Student: What surface does this minibinder cover on its target, a MarR family winged helix-turn-helix transcriptional regulator from Corynebacterium?

The target is: MCNNPLVNTAENTTENAAATSAQPDDSPWLSSQQQQIWRLWLVVQASSNIALGRQLAADSDLSLADYEILVHLSEAPDQRWRIAALADEIQWDRSRMSHQINRMMKRGLISKEACTEDGRGYFAVLQPQGLEVLRAAAPGHAAKVKELFFARLAEREQEQLLGLLEKLASPYTTTD

The starting binder is: HRYTEEELRELDAYFYREFVRLMKAHGEVVSSDEEDAPERLEEVVEELEDYVRDLLSFIEAVKEQNQ

Backbone model:
């Protein structure tokens, strides 16, 4: 089961009660400021998804889904992932992942290998053509990420954001 | 046009439901190899753009009522 912090944080106001000055009631709802932060979080996610998808479509034959899978494979130790584990990692259902893998195989970007260790399931395996396409697309995609997220932030603001995100991510990135 | 607390909660719930719906629709269309997928992608992107515009307007209206 996916742990989606956007759903969980929208309903939790415990820190609101502790963070606001001298507030007499112990509301379960977000404070005004927390609500504005949440709304802007949604804006940034939706807007960046649109812009990144458009950038890839304009600069390559890759969808955002193609790109994400290629990146995960390229960063994996043997440039392979168990398909079920990749679906869990990206938070896709297994049917959607299976269809995406088959489409990318038809384009020569990846291949599928049977898992020999347990005799069940398959690895998605990055092919040389897939790596070549990813390397061609990555500089433009990285430039778009910088434009969307970092160009409006001074270096000091980026350090502050990093610290804030580390705090928010810590329940999910600890060894558990 | 000043929002009550109840109206704010209802609008926030609406914007979150729409976020989930539209992001799911976008992901499905982006992964589609159906013949009409390019046209469907344009439609979903337009809906997402409208969503972002509406949510930004809501954000601004709330800031103004708190001044």
């Amino acid at each position: 089961m996916c742990n989606n912090p956007l759903v969980n944080t929208a309903e939790n106001t415990t820190e609101n009660a502790a963070a606001t000055s001298a507030q007499p009631d112990d509301s379960p709802w977000l404070s005004s400021q927390q609500q504005q932060i949440w709304r802007l979080w949604l804006v940034v996610q939706a807007s960046s998804n649109i812009a990144l998808g458009r950038q890839l479509a304009a600069d390559s034959d890759l969808s955002l889904a193609d790109y994400e899978i290629l990146v995960h494979l390229s960063e994996a130790p043997d440039q392979r992932w168990r398909i079920a584990a990749l679906a869990d990692e990206i938070q896709w259902d297994r049917s959607r992942m299976s269809h995406q893998i088959n489409r990318m195989m038809k384009r020569g970007l990846i291949s599928k290998e049977a898992c020999t260790e347990d005799g069940r399931g398959y690895f998605a395996v990055l092919q040389p053509q897939g790596l070549e396409v990813l390397r061609a697309a990555a500089p433009g995609h990285a430039a778009k990420v910088k434009e969307l997220f970092f160009a409006r932030l001074a270096e000091r603001e980026q350090e502050q954001l990093l610290g804030l995100l580390e705090k928010l991510a810590s329940p999910y990135t600890t060894t558990d | 046009h000043r929002y009550t607390e109840e109206e704010l909660r209802e609008l926030d719930a609406y914007f979150y439901r729409e976020f989930v719906r539209l992001m799911k629709a976008h992901g499905e269309v982006v992964s589609s190899d159906e013949e009409d997928a390019p046209e469907r992608l344009e439609e979903v992107v337009e809906e997402l753009e409208d969503y972002v515009r509406d949510l930004l307007s809501f954000i601004e209206a709330v800031k103004e009522q708190n001044q």

Tutor: Mostly a helical face, where the target's nonpolar Leu40, Leu42, Val43, Ala46 and Ile50 run between Arg39 and Arg54. Two binder helices lie against it, with the binder's Asp12 and Glu49 forming salt bridges to those arginines. All structures and outcomes here are computed rather than measured, so real binding may differ.

Student: What does the binder mutation H26N, in the first helix, do?

Tutor: Predicted affinity is far lower. His26 hydrogen bonds to the target's Asn49. The shorter asparagine might reach it less easily, but this design has no reliable pose to check. The starting binder remains the parent, meaning the best design so far.

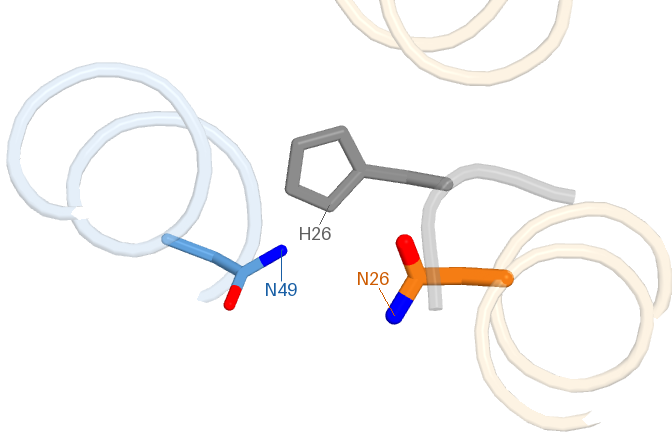
H26N beside the target's Asn49, with the old side chain gray, the new one orange and target residues blue. These views use one predicted model apiece and draw its polar contacts as dashes; some don't hold up in repeat predictions, and the text doesn't count them.

Student: And F19Y, in the same helix?

Tutor: Predicted affinity is about the same. Phe19 rests against the target's Leu42, Gln45 and Ala46, and tyrosine keeps the first two contacts. The shared aromatic ring probably does the work, and the parent keeps phenylalanine.

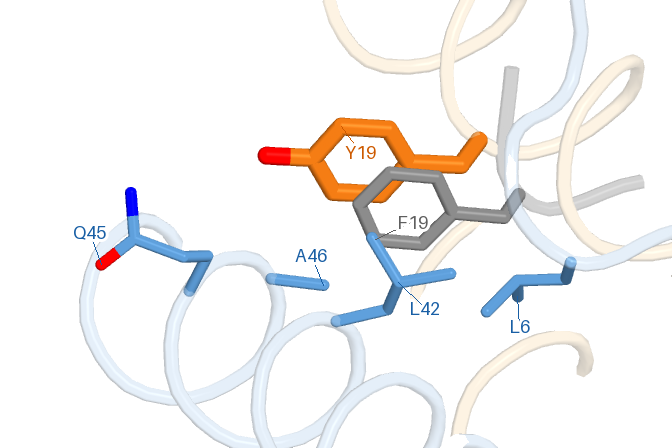
F19Y with the target's Leu42, Gln45 and Ala46.

Student: What about L55M, I59L and K63P together, in the second helix?

Tutor: That design has far lower predicted affinity and is dropped. In the parent, Leu55 and Ile59 cover the target's Arg39, Leu40 and Val43, while Lys63 grazes its Gln36. The new binding mode is uncertain. Proline can disrupt a helix, but any of the three mutations could be responsible.

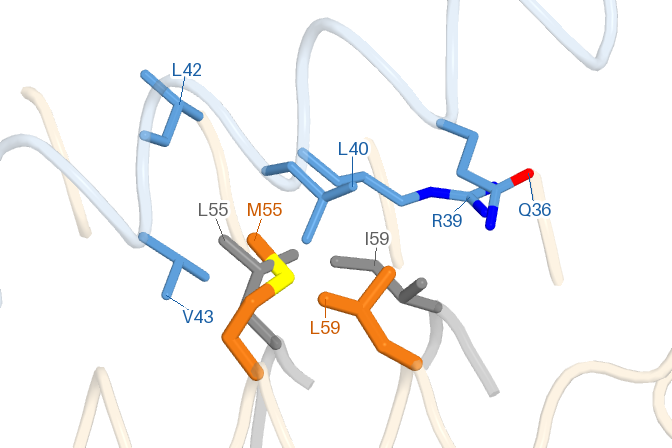
I59L and L55M near the target's Gln36, Arg39, Leu40 and Val43.

Student: How does the combination of V30N, Y51W and K63E fare?

Tutor: Predicted affinity is higher, making this the new parent. In the second helix, Tyr51 hardly reaches the target's Leu42, whereas the larger Trp51 lies against both Leu42 and Ala46. Glu63 turns a glancing contact with the target's Gln36 into a hydrogen bond. Asn30, like the valine before it, only brushes the target's Ser63, and the binder's Tyr16 loses its packing with the target's Trp38. Fuller nonpolar coverage and the new bond may both help, but the credit cannot be divided.

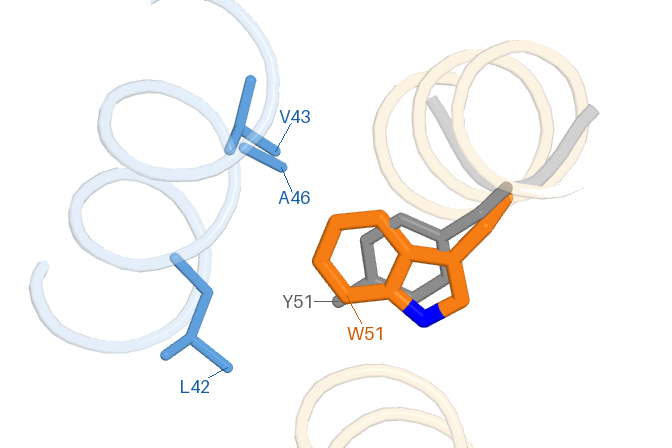
Y51W with the target's Leu42, Val43 and Ala46.

Student: What happens with H26N on this parent?

Tutor: Here predicted affinity is higher, and the mutation is carried forward. Asn26 keeps the hydrogen bond to the target's Asn49 without histidine's packing. Elsewhere, the binder's Arg9 meets the target's Trp29, its Gly27 backbone bonds to the target's Arg96, and its Ser31 trades a backbone bond with the target's Arg103 for contact with Gln100. The smaller residue may let the helix settle differently. Since the same mutation does so poorly in the starting binder, its effect appears to depend on the surrounding sequence.

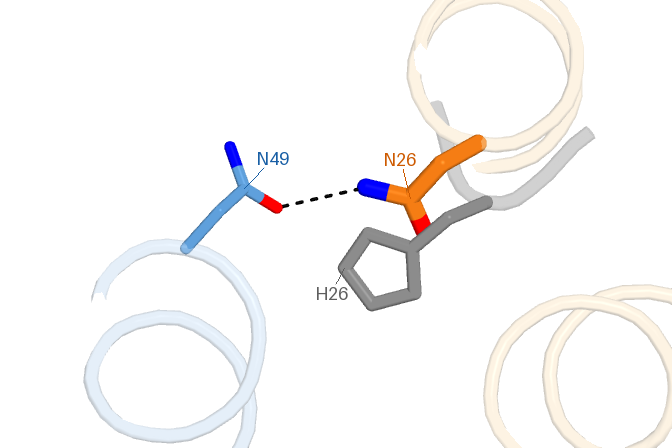
H26N next to the target's Asn49.

Student: And L55I, in the second helix?

Tutor: It leaves predicted affinity essentially unchanged, so Leu55 stays. Both isomers sit against the target's Arg39 and Val43, suggesting that either branching pattern can cover this patch.

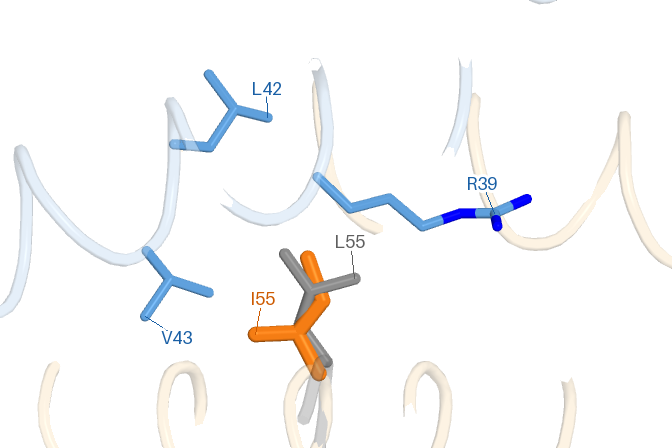
L55I with the target's Arg39, Leu42 and Val43.

Student: What does N30L do, near the end of the first helix?

Tutor: It gives lower predicted affinity. Asn30 lies against the target's Ser63 in the parent, while Leu30 instead makes a backbone hydrogen bond to the target's Arg103. That bond makes no use of leucine's nonpolar side chain, and an amide may be a better neighbor for serine. Asn30 is retained.

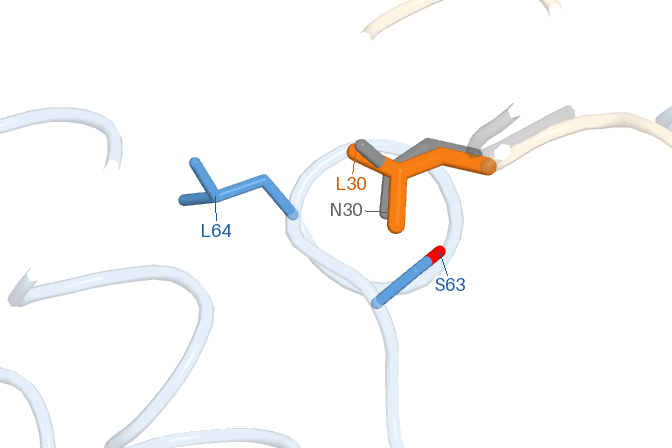
N30L near the target's Ser63 and Leu64.

Student: How about V45T, in the second helix?

Tutor: Predicted affinity comes out higher, and this design becomes the parent. Valine and threonine both just skim the target's Ile50 and Arg54, so the local contacts don't explain the gain, though a hydroxyl may suit this partly polar edge. Farther away, the binder's Asn30 gains a backbone hydrogen bond to the target's Ser63, and Asn26 loses its bond to the target's Asn49.

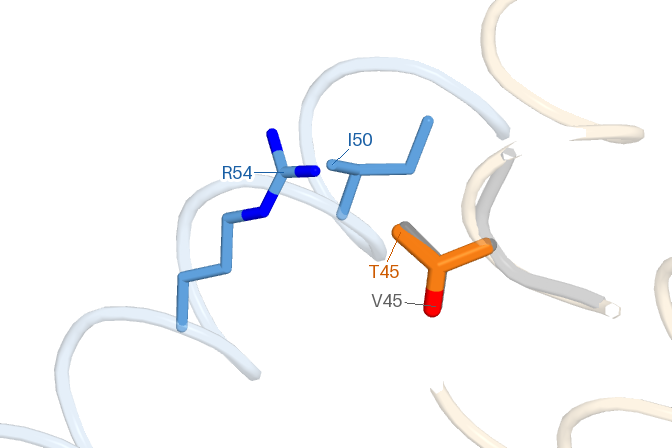
V45T with the target's Ile50 and Arg54.

Student: And L48F, a turn along that helix?

Tutor: Predicted affinity is much lower, so the parent stands. Leu48 fits against the target's Ala46 and Ile50. A rigid, bulkier ring may not fit there, although that is an inference, because the design cannot be placed on the target with confidence.

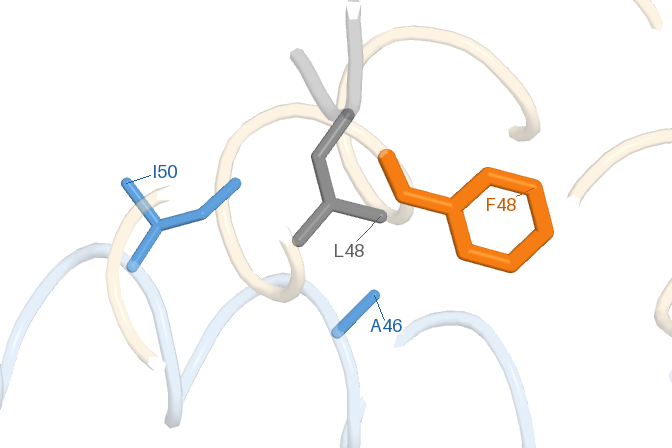
L48F laid onto the parent's pose, beside the target's Ala46 and Ile50.

Student: What comes of G27D, in the first helix?

Tutor: The result is lower predicted affinity. Gly27 bonds to the target's Arg96 through its backbone, whereas aspartate leans on that arginine and forms a salt bridge. The binder's Asn26 also regains its bond, and its Glu28 no longer sits near the target's like-charged Asp93. All that sounds favorable, but the binder's Asn30 loses both its bond and its packing with the target's Ser63. Making room for a side chain may cost more than the salt bridge returns. Glycine stays.

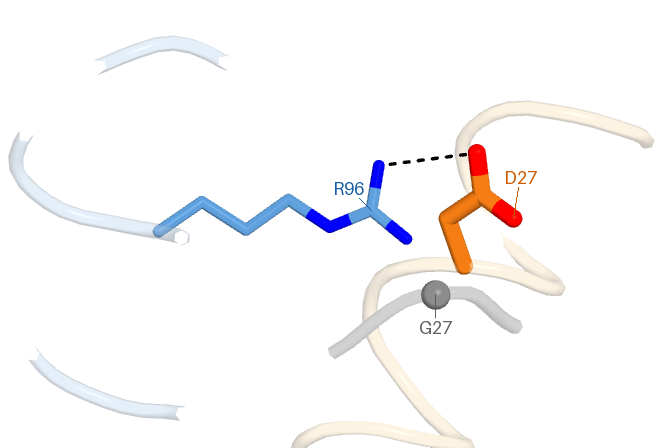
G27D beside the target's Arg96.

Student: And G27F at the same position?

Tutor: Predicted affinity is far lower than the parent's. Phenylalanine reaches the target's Trp92, but the backbone bond to Arg96 is gone. Again the like charges separate and the binder's Asn30 leaves the target's Ser63. An aromatic contact seems a poor exchange for these polar ones, and it is not kept.

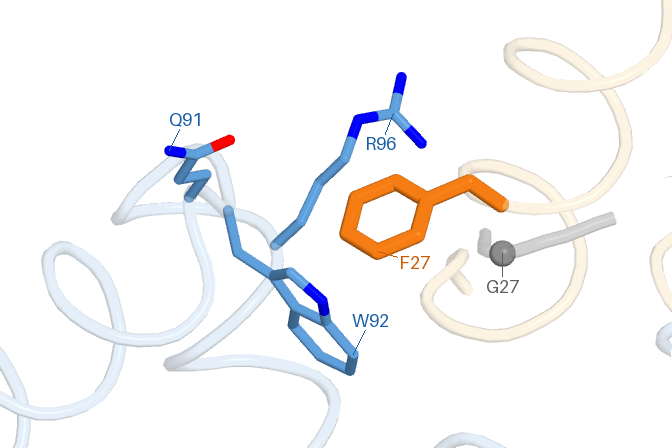
G27F with the target's Gln91, Trp92 and Arg96.

Student: What about Y16I, G27N and E63Q in one design?

Tutor: Together they make predicted affinity much lower, and the parent is unchanged. Tyr16 presses on the target's Leu42, which isoleucine only grazes. Asn27 hydrogen bonds to the target's Arg96, and binder position 63, by now barely in contact with the target's Gln36, stays that way. The binder's Arg9 and Met23 lose contact with the target's Trp29 and Ala46, respectively, though its Asn30 gains a backbone bond to the target's Arg103. The first helix may be less well seated, but no single mutation can be blamed.

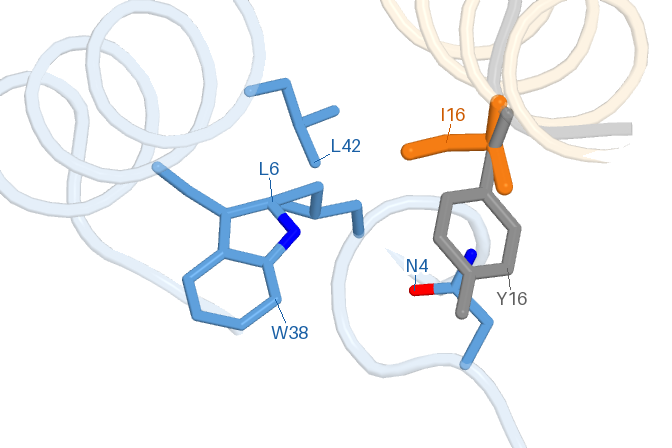
Y16I near the target's Asn4, Leu6, Trp38 and Leu42.

Student: How does W51F compare?

Tutor: There is little change in predicted affinity, and Trp51 is retained. Phenylalanine keeps the contact with the target's Ala46 but gives up Leu42. Meanwhile the binder's Leu55 picks up that leucine and its Val52 meets the alanine, so neighbors appear to compensate for the smaller ring.

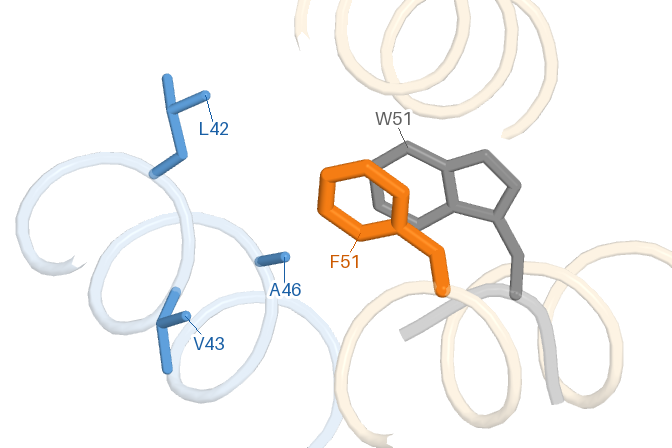
W51F with the target's Leu42, Val43 and Ala46.

Student: And E49Q, V52F and L55W, all in the second helix?

Tutor: Predicted affinity is far lower, with no trustworthy pose, and the design is set aside. In the parent, Glu49 pairs with the target's Arg54, Val52 lightly touches its Val43, Ala46, Ser47 and Ile50, and Leu55 covers its Arg39 and Val43. Glutamine removes the charge needed for the salt bridge, and two large rings may crowd the helix face. Either or both could matter.

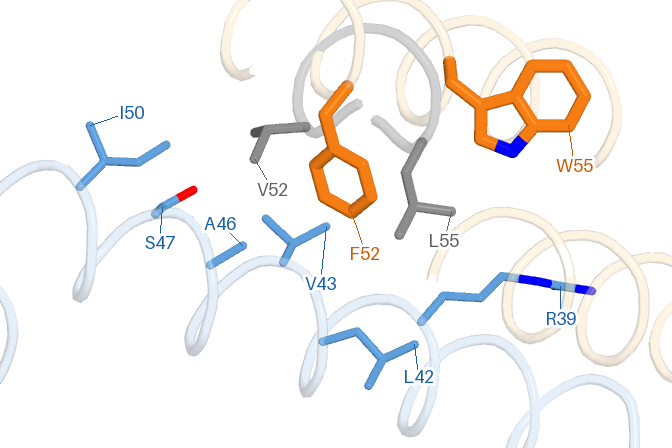
L55W and V52F laid onto the parent's pose, near the target's Arg39, Val43, Ala46 and Ile50.

Student: What do D12N, N30S and F58Y do together?

Tutor: They give much lower predicted affinity and are not carried forward. The parent holds the target's Arg39 with a salt bridge from Asp12 and packing from Phe58. Asp12 also bonds to the target's Gln35, and Asn30 to its Ser63. Losing the acidic partner for the arginine is a plausible cause, but the mutations come together and the new pose is too uncertain to interpret.

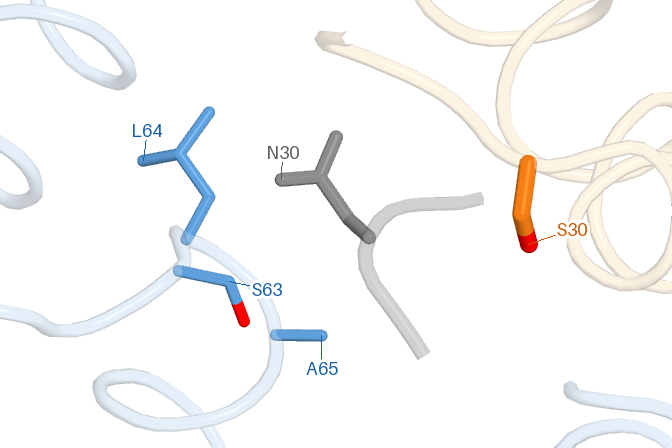
N30S laid onto the parent's pose, with the target's Ser63, Leu64 and Ala65.

Student: Which design is best overall?

Tutor: The one carrying H26N, V30N, V45T, Y51W and K63E. Its predicted affinity is far higher than the starting binder's, and its interface is modelled with confidence.

Its sequence is: HRYTEEELRELDAYFYREFVRLMKANGEVNSSDEEDAPERLEEVTEELEDWVRDLLSFIEAVEEQNQ

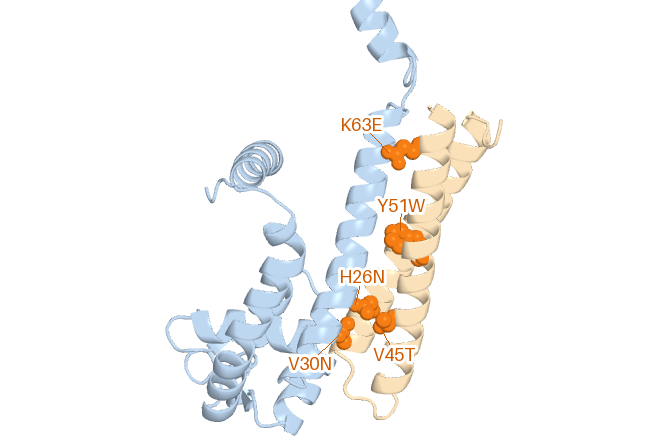
The final complex, with the target pale blue, the binder pale orange and side chains that differ from the start as orange spheres.

Student: So what does this target want from a binder?

Tutor: The predictions favor a nonpolar strip flanked by acidic residues. The binder's Tyr16, Phe19, Met23, Leu48, Trp51, Leu55, Leu56, Phe58 and Ile59 cover the target helix from Arg39 to Ile50, while its Asp12 and Glu49 pair with the target's Arg39 and Arg54. Tyrosine serves about equally at binder position 19, as do phenylalanine at 51 and isoleucine at 55.

Beyond that strip, they favor small or polar binder residues: glycine at 27 beside the target's Arg96, asparagine at 30 beside its Ser63, threonine at 45, and asparagine at 26 once V30N, Y51W and K63E are present. The binder's Ser31, Ser32 and Asp33 add polar contacts along the target from Arg96 to Lys106.

They disfavor phenylalanine at binder position 48, aspartate or phenylalanine at 27, and leucine at 30. Neutralizing the flanking acids, putting large rings at 52 and 55, or placing proline at 63 also looks risky, though that evidence comes only from combined mutations.